# Fitting a minibinder to a STAS/SEC14 domain

A tryptophan, with its broad aromatic ring, marks the helical site studied here on a STAS/SEC14 domain-containing protein from Cytophagales. The binder is a 91-residue minibinder. All structures and binding outcomes below are computed, and none has been tested by experiment.

Target sequence: MTVLKRTSGINFVKIEHCKNTNTVITKWQGYCPHDNIMEGMQAGLTVLKSSKAKRWIMDTEMMEGSLSDSLSWLIKIWLPAARYAGLETMAFVTSRNIFTELSTKEYAIKSNKTGNEHFLSLEDAKRWIVKQ

Starting binder: MKFSKEKQERIKRLIEFFPELLALMKDFLKKYPNSSDAKKVYRDLVFFEAAYEAFLELIPLDEIDDEDIDDLEETVLFYREKILERIKKNQ

Backbone model:
Amino acid sequence: MTVLKRTSGINFVKIEHCKNTNTVITKWQGYCPHDNIMEGMQAGLTVLKSSKAKRWIMDTEMMEGSLSDSLSWLIKIWLPAARYAGLETMAFVTSRNIFTELSTKEYAIKSNKTGNEHFLSLEDAKRWIVKQ
Amino acid sequence: MKFSKEKQERIKRLIEFFPELLALMKDFLKKYPNSSDAKKVYRDLVFFEAAYEAFLELIPLDEIDDEDIDDLEETVLFYREKILERIKKNQ
């Protein structure tokens, strides 16, 4: 379990390796500017590599704001690095925030090499990703 | 390689810049293994080693566009500035 914090001390992401599903799970909350996205995705990649997981769930249920400022970096830089490190499949838990939801679905459309299915709950995402 | 001359020069600079960034991060971890920044630098190093290898794999496939180059240049420069600040803090 890794927890990353804003300068304010508020947690913006929790990162864990779910051993039962062999999946990296990143649980985001609040508004995450580009710096927070980069930090969290890089920390998650360290967990992916050390655990040899091939699966990743982006739990954005409590995330706010659009990922638009991070989309290019996620698609063009992070995803190739993650795939090199062994990532095969991603799933999302859909955000309650409409702007976040639209931006993660835009990511999924533009980077459709890892499945990128959206689910209403973390448990549904876990059930789907282990069958991939 | 079917890149314009300008694009070829940018790719060449990235091939030079990327290893310099990695070397700075490795040097930091070697000199300051107990720094409060060491975990963050290690995470950056793991990421950028993978990003560099992915970049090298894309060059011969002619699958690098101008947005890829723009994003990589921006990211490498940002993290170069961060690692230099961390080195200065620990001297």

The binder meets the target mainly through its helices 2 and 3. Each candidate edits the best binder so far, called the parent, and is compared with it.

## Helix 2 and its neighbours

Problem: M to S at position 1 changes a loop residue with no lasting target contact, while A to T at position 50 changes one resting on target A81. How does the candidate fare?

Solution: It is a better predicted binder and becomes the parent. T50 packs against target L45, A81 and Y84 and hydrogen-bonds to K49, although binder F47 loses A81. Threonine's methyl and hydroxyl plausibly suit this mixed surface, but the edit is not tested alone.

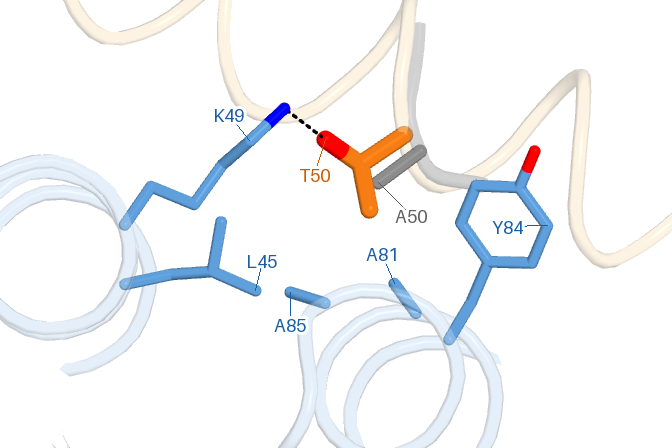
A to T at position 50 near target L45, K49, A81 and Y84, with the old side chain gray, the new one orange and target residues blue. Dashes in these pictures mark polar contacts in a single prediction; a bond that most other predictions lack is treated as absent in the text.

Problem: Binder R43 lies against target A43, and binder E67 grazes target S72 and K76. What follows from R to Q at position 43 with E to D at position 67?

Solution: The modelled interaction gets weaker, so the parent stays. Q43 still meets target A43 and D67 still brushes K76, leaving little in the contacts to explain the decline.

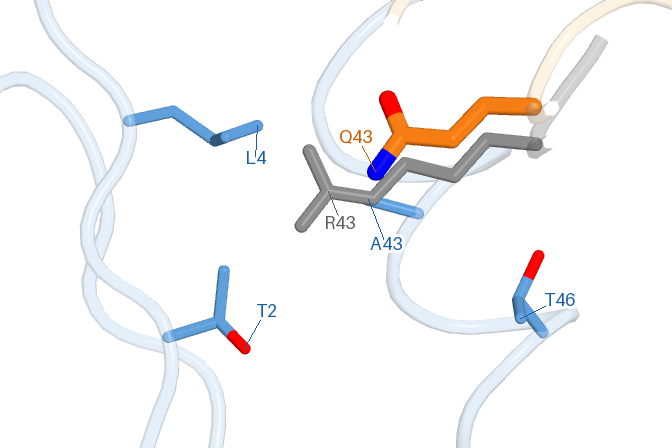
R to Q at position 43 near target A43 and T46.

Problem: Binder R43 touches target A43, D44 hydrogen-bonds to target Q42, and E57 lies on target Y84. Binder F47 nestles among target Q42, L45, W73, I77 and W78. What about R to A at position 43, D to T at 44, F to E at 47 and E to L at 57?

Solution: These edits are predicted to impair binding and are dropped. The binder docks differently, with E47 at target S66 and F99, and L57 at target E106, I109 and K110. A charge probably suits the original hydrophobic pocket poorly, though the other edits may contribute.

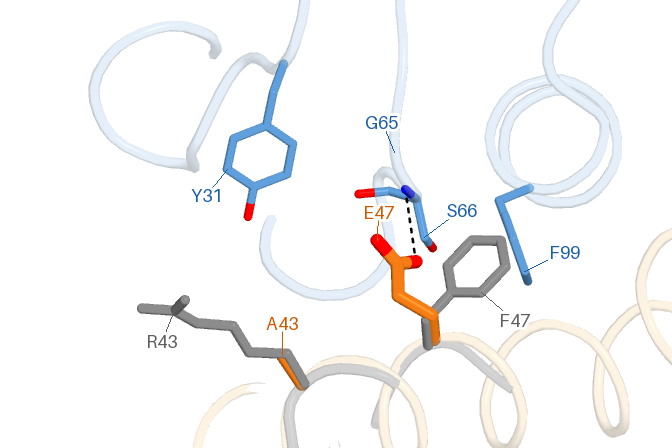
F to E at position 47 and R to A at 43, with the old binder overlaid on the new pose and target S66 and F99 shown.

Problem: Binder E53 leans on target Y84. What does E to Q at position 53 do?

Solution: Predicted binding is essentially unchanged, and the parent stays. Q53 also leans on Y84, suggesting that this contact needs no charge.

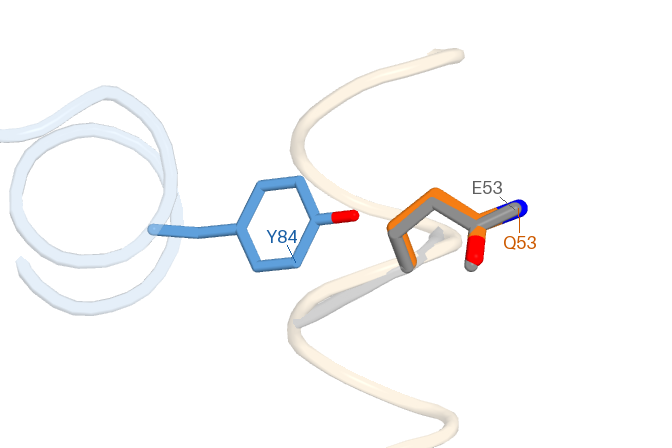
E to Q at position 53 beside target Y84.

Problem: Binder R43, E53 and L72 rest on target A43, Y84 and I77 respectively, and binder A51 skims target A81. How do R to S at position 43, A to N at 51, E to L at 53 and L to Q at 72 fare together?

Solution: The candidate is a far poorer predicted binder and is discarded. S43 hydrogen-bonds to target Q42, and L53 and Q72 keep the old partners. Placing polar N51 and Q72 near hydrophobic target I77 may be costly, but neither is isolated.

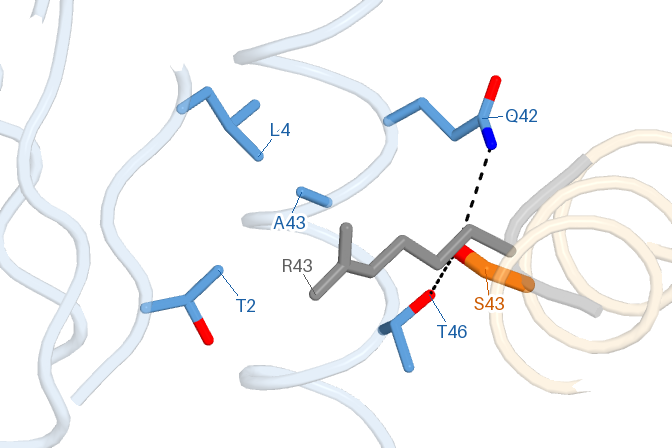
R to S at position 43 near target Q42, A43 and T46.

Problem: R to K at position 43 keeps the positive charge of the residue lying on target A43. What happens?

Solution: Predicted binding is much weaker, and the parent stays. No reliable bound arrangement emerges, so contacts offer no explanation. Charge alone seems insufficient here.

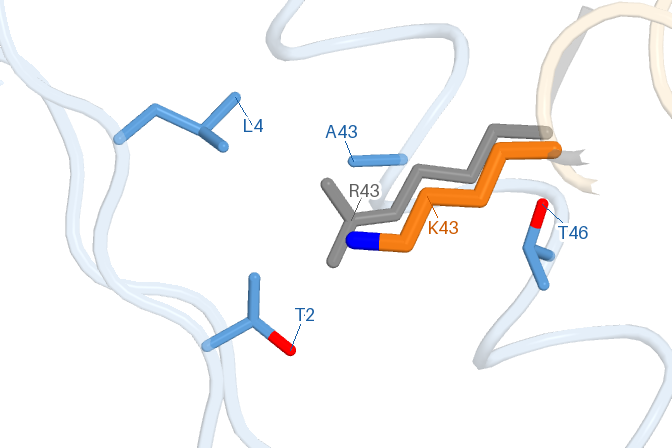
R to K at position 43, with target A43 and T46.

## Around target I77 and P80

Problem: Binder L72 packs against target I77. How does L to Y at position 72 compare?

Solution: The modelled interaction gets stronger, making this the parent. Y72 keeps the same partner, and its ring may cover the isoleucine more fully.

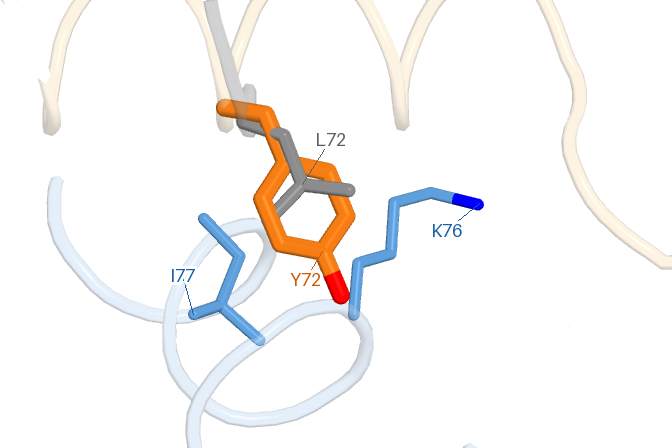
L to Y at position 72 near target K76 and I77.

Problem: Binder A51 lightly touches target I77 and A81. What comes of A to E at position 51?

Solution: The edit is predicted to impair binding severely and is dropped. The model finds no dependable placement for the binder. A larger, charged side chain probably fits badly beside these nonpolar residues.

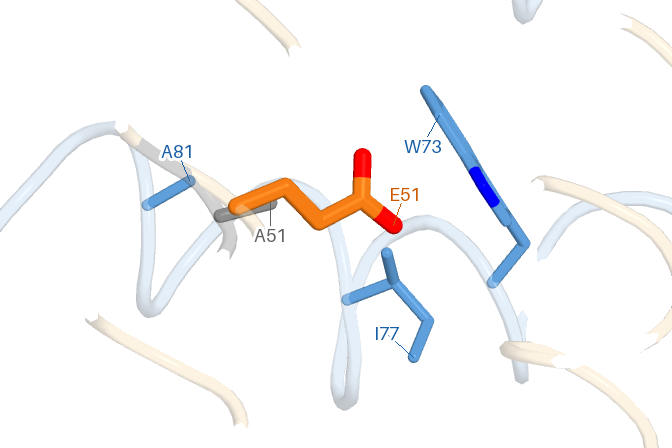
A to E at position 51 near target W73, I77 and A81.

Problem: Binder V46 grazes target T46 and K49, and binder E67 lies on target K76. Binder D71 hydrogen-bonds to target S72 and touches I77, while binder Y79 meets target M38 and hydrogen-bonds to Q42. What about V to H at position 46, E to Q at 67, D to F at 71 and Y to I at 79?

Solution: Predicted binding stays about level, and the parent remains. F71 spreads over target S72, W73, K76 and I77, but I79 loses hold of the target, and the hydrogen bonds from positions 44, 71 and 79 disappear. Gains and losses may cancel.

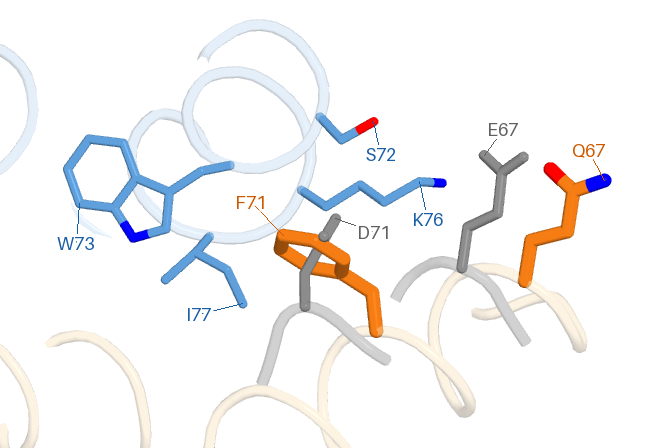
D to F at position 71 and E to Q at 67 near target S72, W73, K76 and I77.

Problem: Binder A54 sits against target P80 and Y84. What is the effect of A to V at position 54?

Solution: The modelled interaction hardly changes, so the parent stays. V54 keeps both partners. Binder E53 gains a hydrogen bond to target Y84 while binder E57 loses that residue, suggesting an even trade.

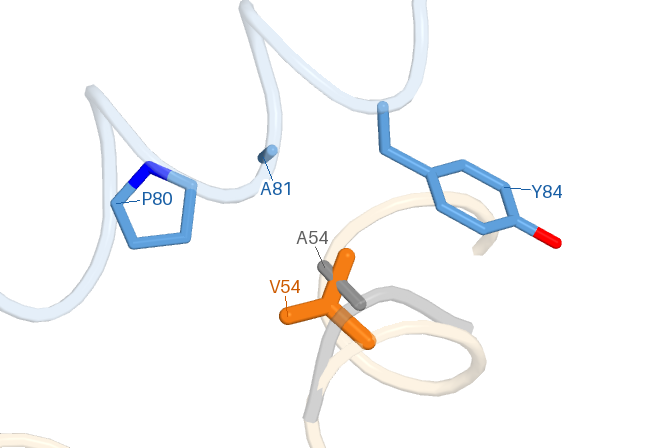
A to V at position 54 near target P80, A81 and Y84.

Problem: Binder Y72 covers target I77, and binder Y79 engages target M38 and Q42. What follows from Y to V at position 72 with Y to L at 79?

Solution: Predicted binding is far weaker, and both edits are dropped. V72 still touches I77, but L79 makes no lasting contact, and binder T75 leaves target W73. An earlier candidate tolerates losing Y79, which points toward position 72, although that candidate's other edits may compensate.

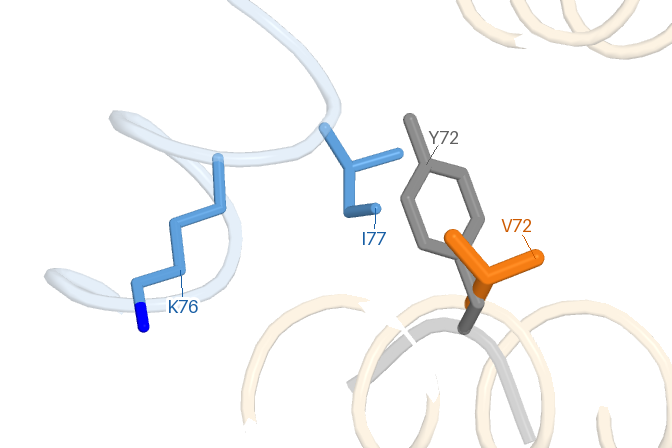
Y to V at position 72 near target K76 and I77.

## Around target Q42

Problem: Binder F47 fills the pocket lined by target Q42, L45, W73, I77 and W78. What does F to Q at position 47 do?

Solution: It gives a poorer predicted binder, so the parent stays. Q47 only brushes target M38 and Q42, and the binder shifts. This lone edit supports the idea that a hydrophobic side chain here anchors the pose.

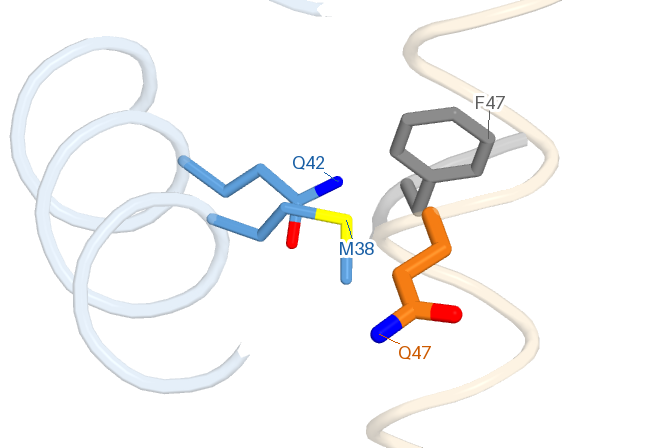
F to Q at position 47, with the old binder overlaid on the new pose and target M38 and Q42 shown.

Problem: Binder R43 still rests on target A43. How does R to N at position 43 fare?

Solution: The edit is predicted to improve binding and joins the parent. N43 keeps that contact and adds a hydrogen bond to target T46. Its short amide may be placed for this bond in a way that the longer glutamine is not.

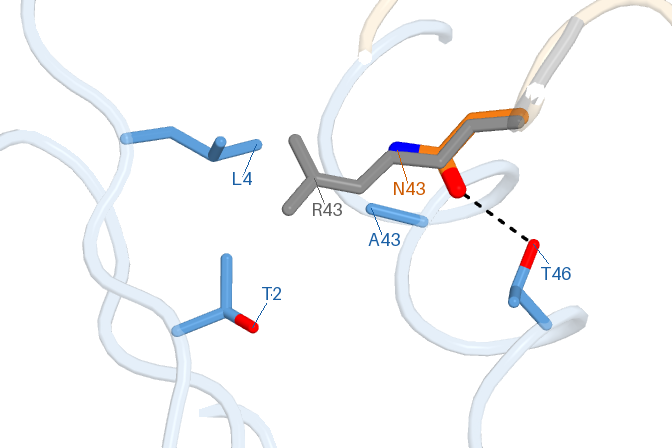
R to N at position 43 near target A43 and T46.

Problem: Binder K40 just reaches target E39. What happens with K to E at position 40?

Solution: Predicted binding is about the same, and the parent stays. E40 lies against E39 despite their like charges, perhaps because water screens the repulsion.

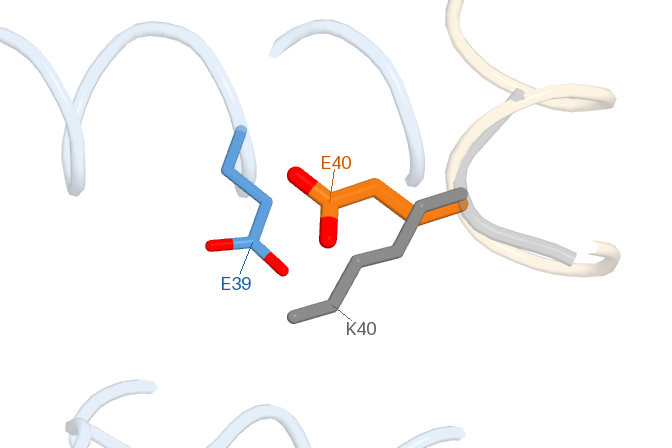
K to E at position 40 beside target E39.

## From target W73 to Y84

Problem: Binder D44 hydrogen-bonds to target Q42, L58 skims target P80, P60 has no steady partner, and T75 touches target W73. What about D to E at position 44, L to Q at 58, P to K at 60 and T to F at 75?

Solution: The modelled interaction strengthens, and all four edits carry forward. F75 packs against target W73 and I77, and binder F47 regains target A81, while E44 gives up the hydrogen bond. Added aromatic packing is a plausible cause, though no candidate isolates it.

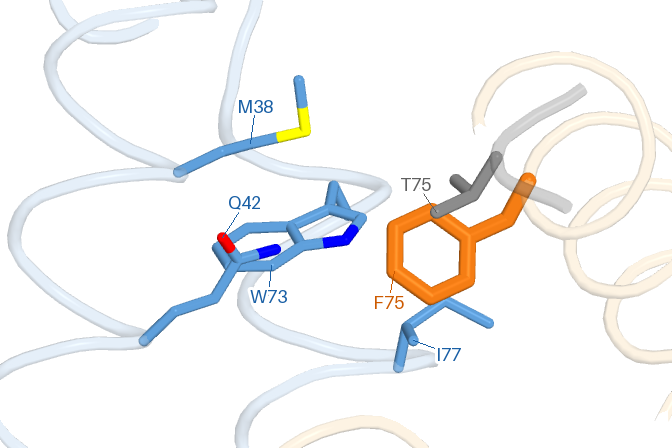
T to F at position 75 near target M38, Q42, W73 and I77.

Problem: Binder E53 remains against target Y84. How does E to F at position 53 compare?

Solution: The candidate is a comparable predicted binder, so the parent stays. F53 also lies on Y84. Together with the glutamine result, this suggests a tolerant position.

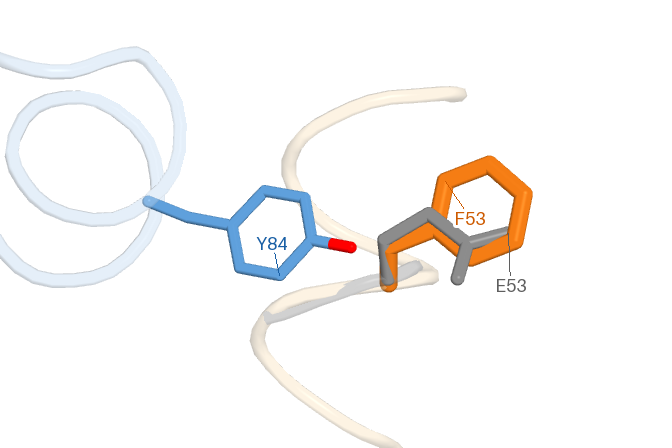
E to F at position 53 beside target Y84.

Problem: Binder K40 touches target E39, F47 occupies its pocket, E57 lies on target Y84, and D68 forms a salt bridge with target K76. What comes of K to R at position 40, F to L at 47, E to K at 57 and D to Y at 68?

Solution: Predicted binding is weaker, and the edits are dropped. R40 gains a salt bridge to target E39, and binder D71 takes over the one to K76. However, L47 misses target A81, binder D71 loses target I77, and binder Y79 loses target M38. Looser packing may be responsible, but no single edit can be blamed.

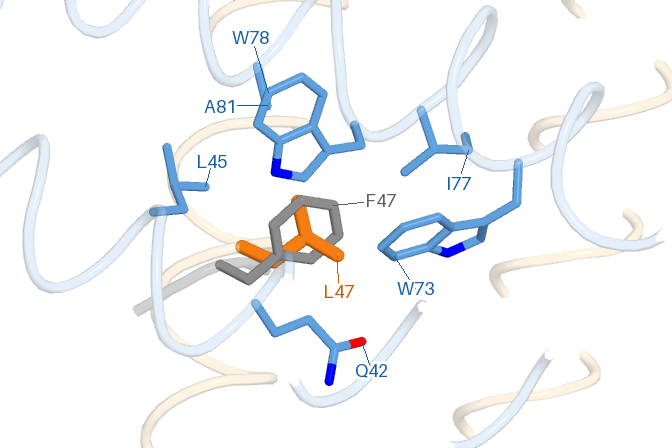
F to L at position 47 among target Q42, L45, W73, I77, W78 and A81.

Problem: Binder D66 has no lasting target contact. What does D to S at position 66 do?

Solution: The modelled interaction is much the same, and the parent stays. S66 also stays clear of the target, which probably explains the result.

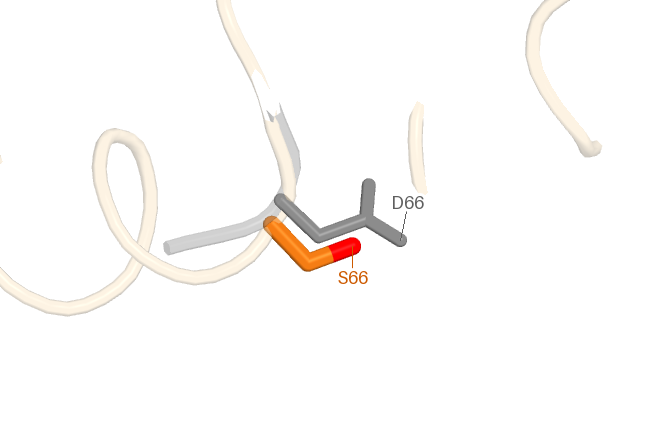
D to S at position 66, with no target residue near enough to show.

## What the target wants

The best design is a far better predicted binder than the start, with a confidently modelled interface. It carries S1, N43, E44, T50, Q58, K60, Y72 and F75.

Final binder: SKFSKEKQERIKRLIEFFPELLALMKDFLKKYPNSSDAKKVYNELVFFETAYEAFLEQIKLDEIDDEDIDDYEEFVLFYREKILERIKKNQ

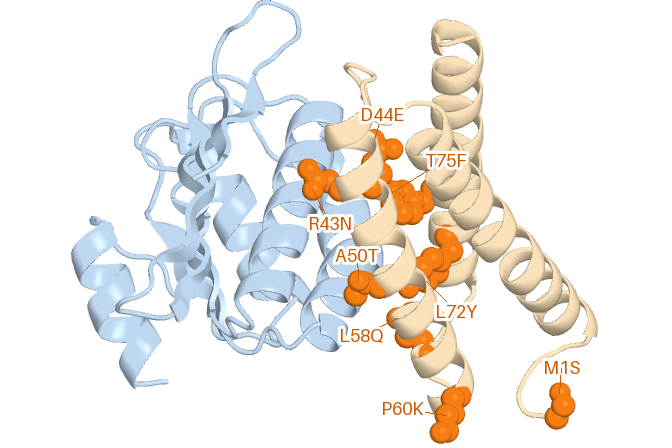
The final complex, with the target pale blue, the binder pale orange and the changed side chains as orange spheres.

The predictions favor an aromatic core, with binder F47 in the pocket by target L45, W73 and W78, Y72 on target I77 and, less certainly, F75 across target W73 and I77. Binder F78 and Y79 extend this surface to target M38.

Around that core they favor short polar side chains, with binder N43 hydrogen-bonded to target T46 and, probably, T50 to target K49. Binder E67 and D68 pair with target K76, although their value is not tested separately. Positions 40, 53, 54 and 66 tolerate the single edits tried. The predictions argue against a polar residue at position 47, glutamate at 51, lysine at 43, and shrinking the rings at 72 and 79 together.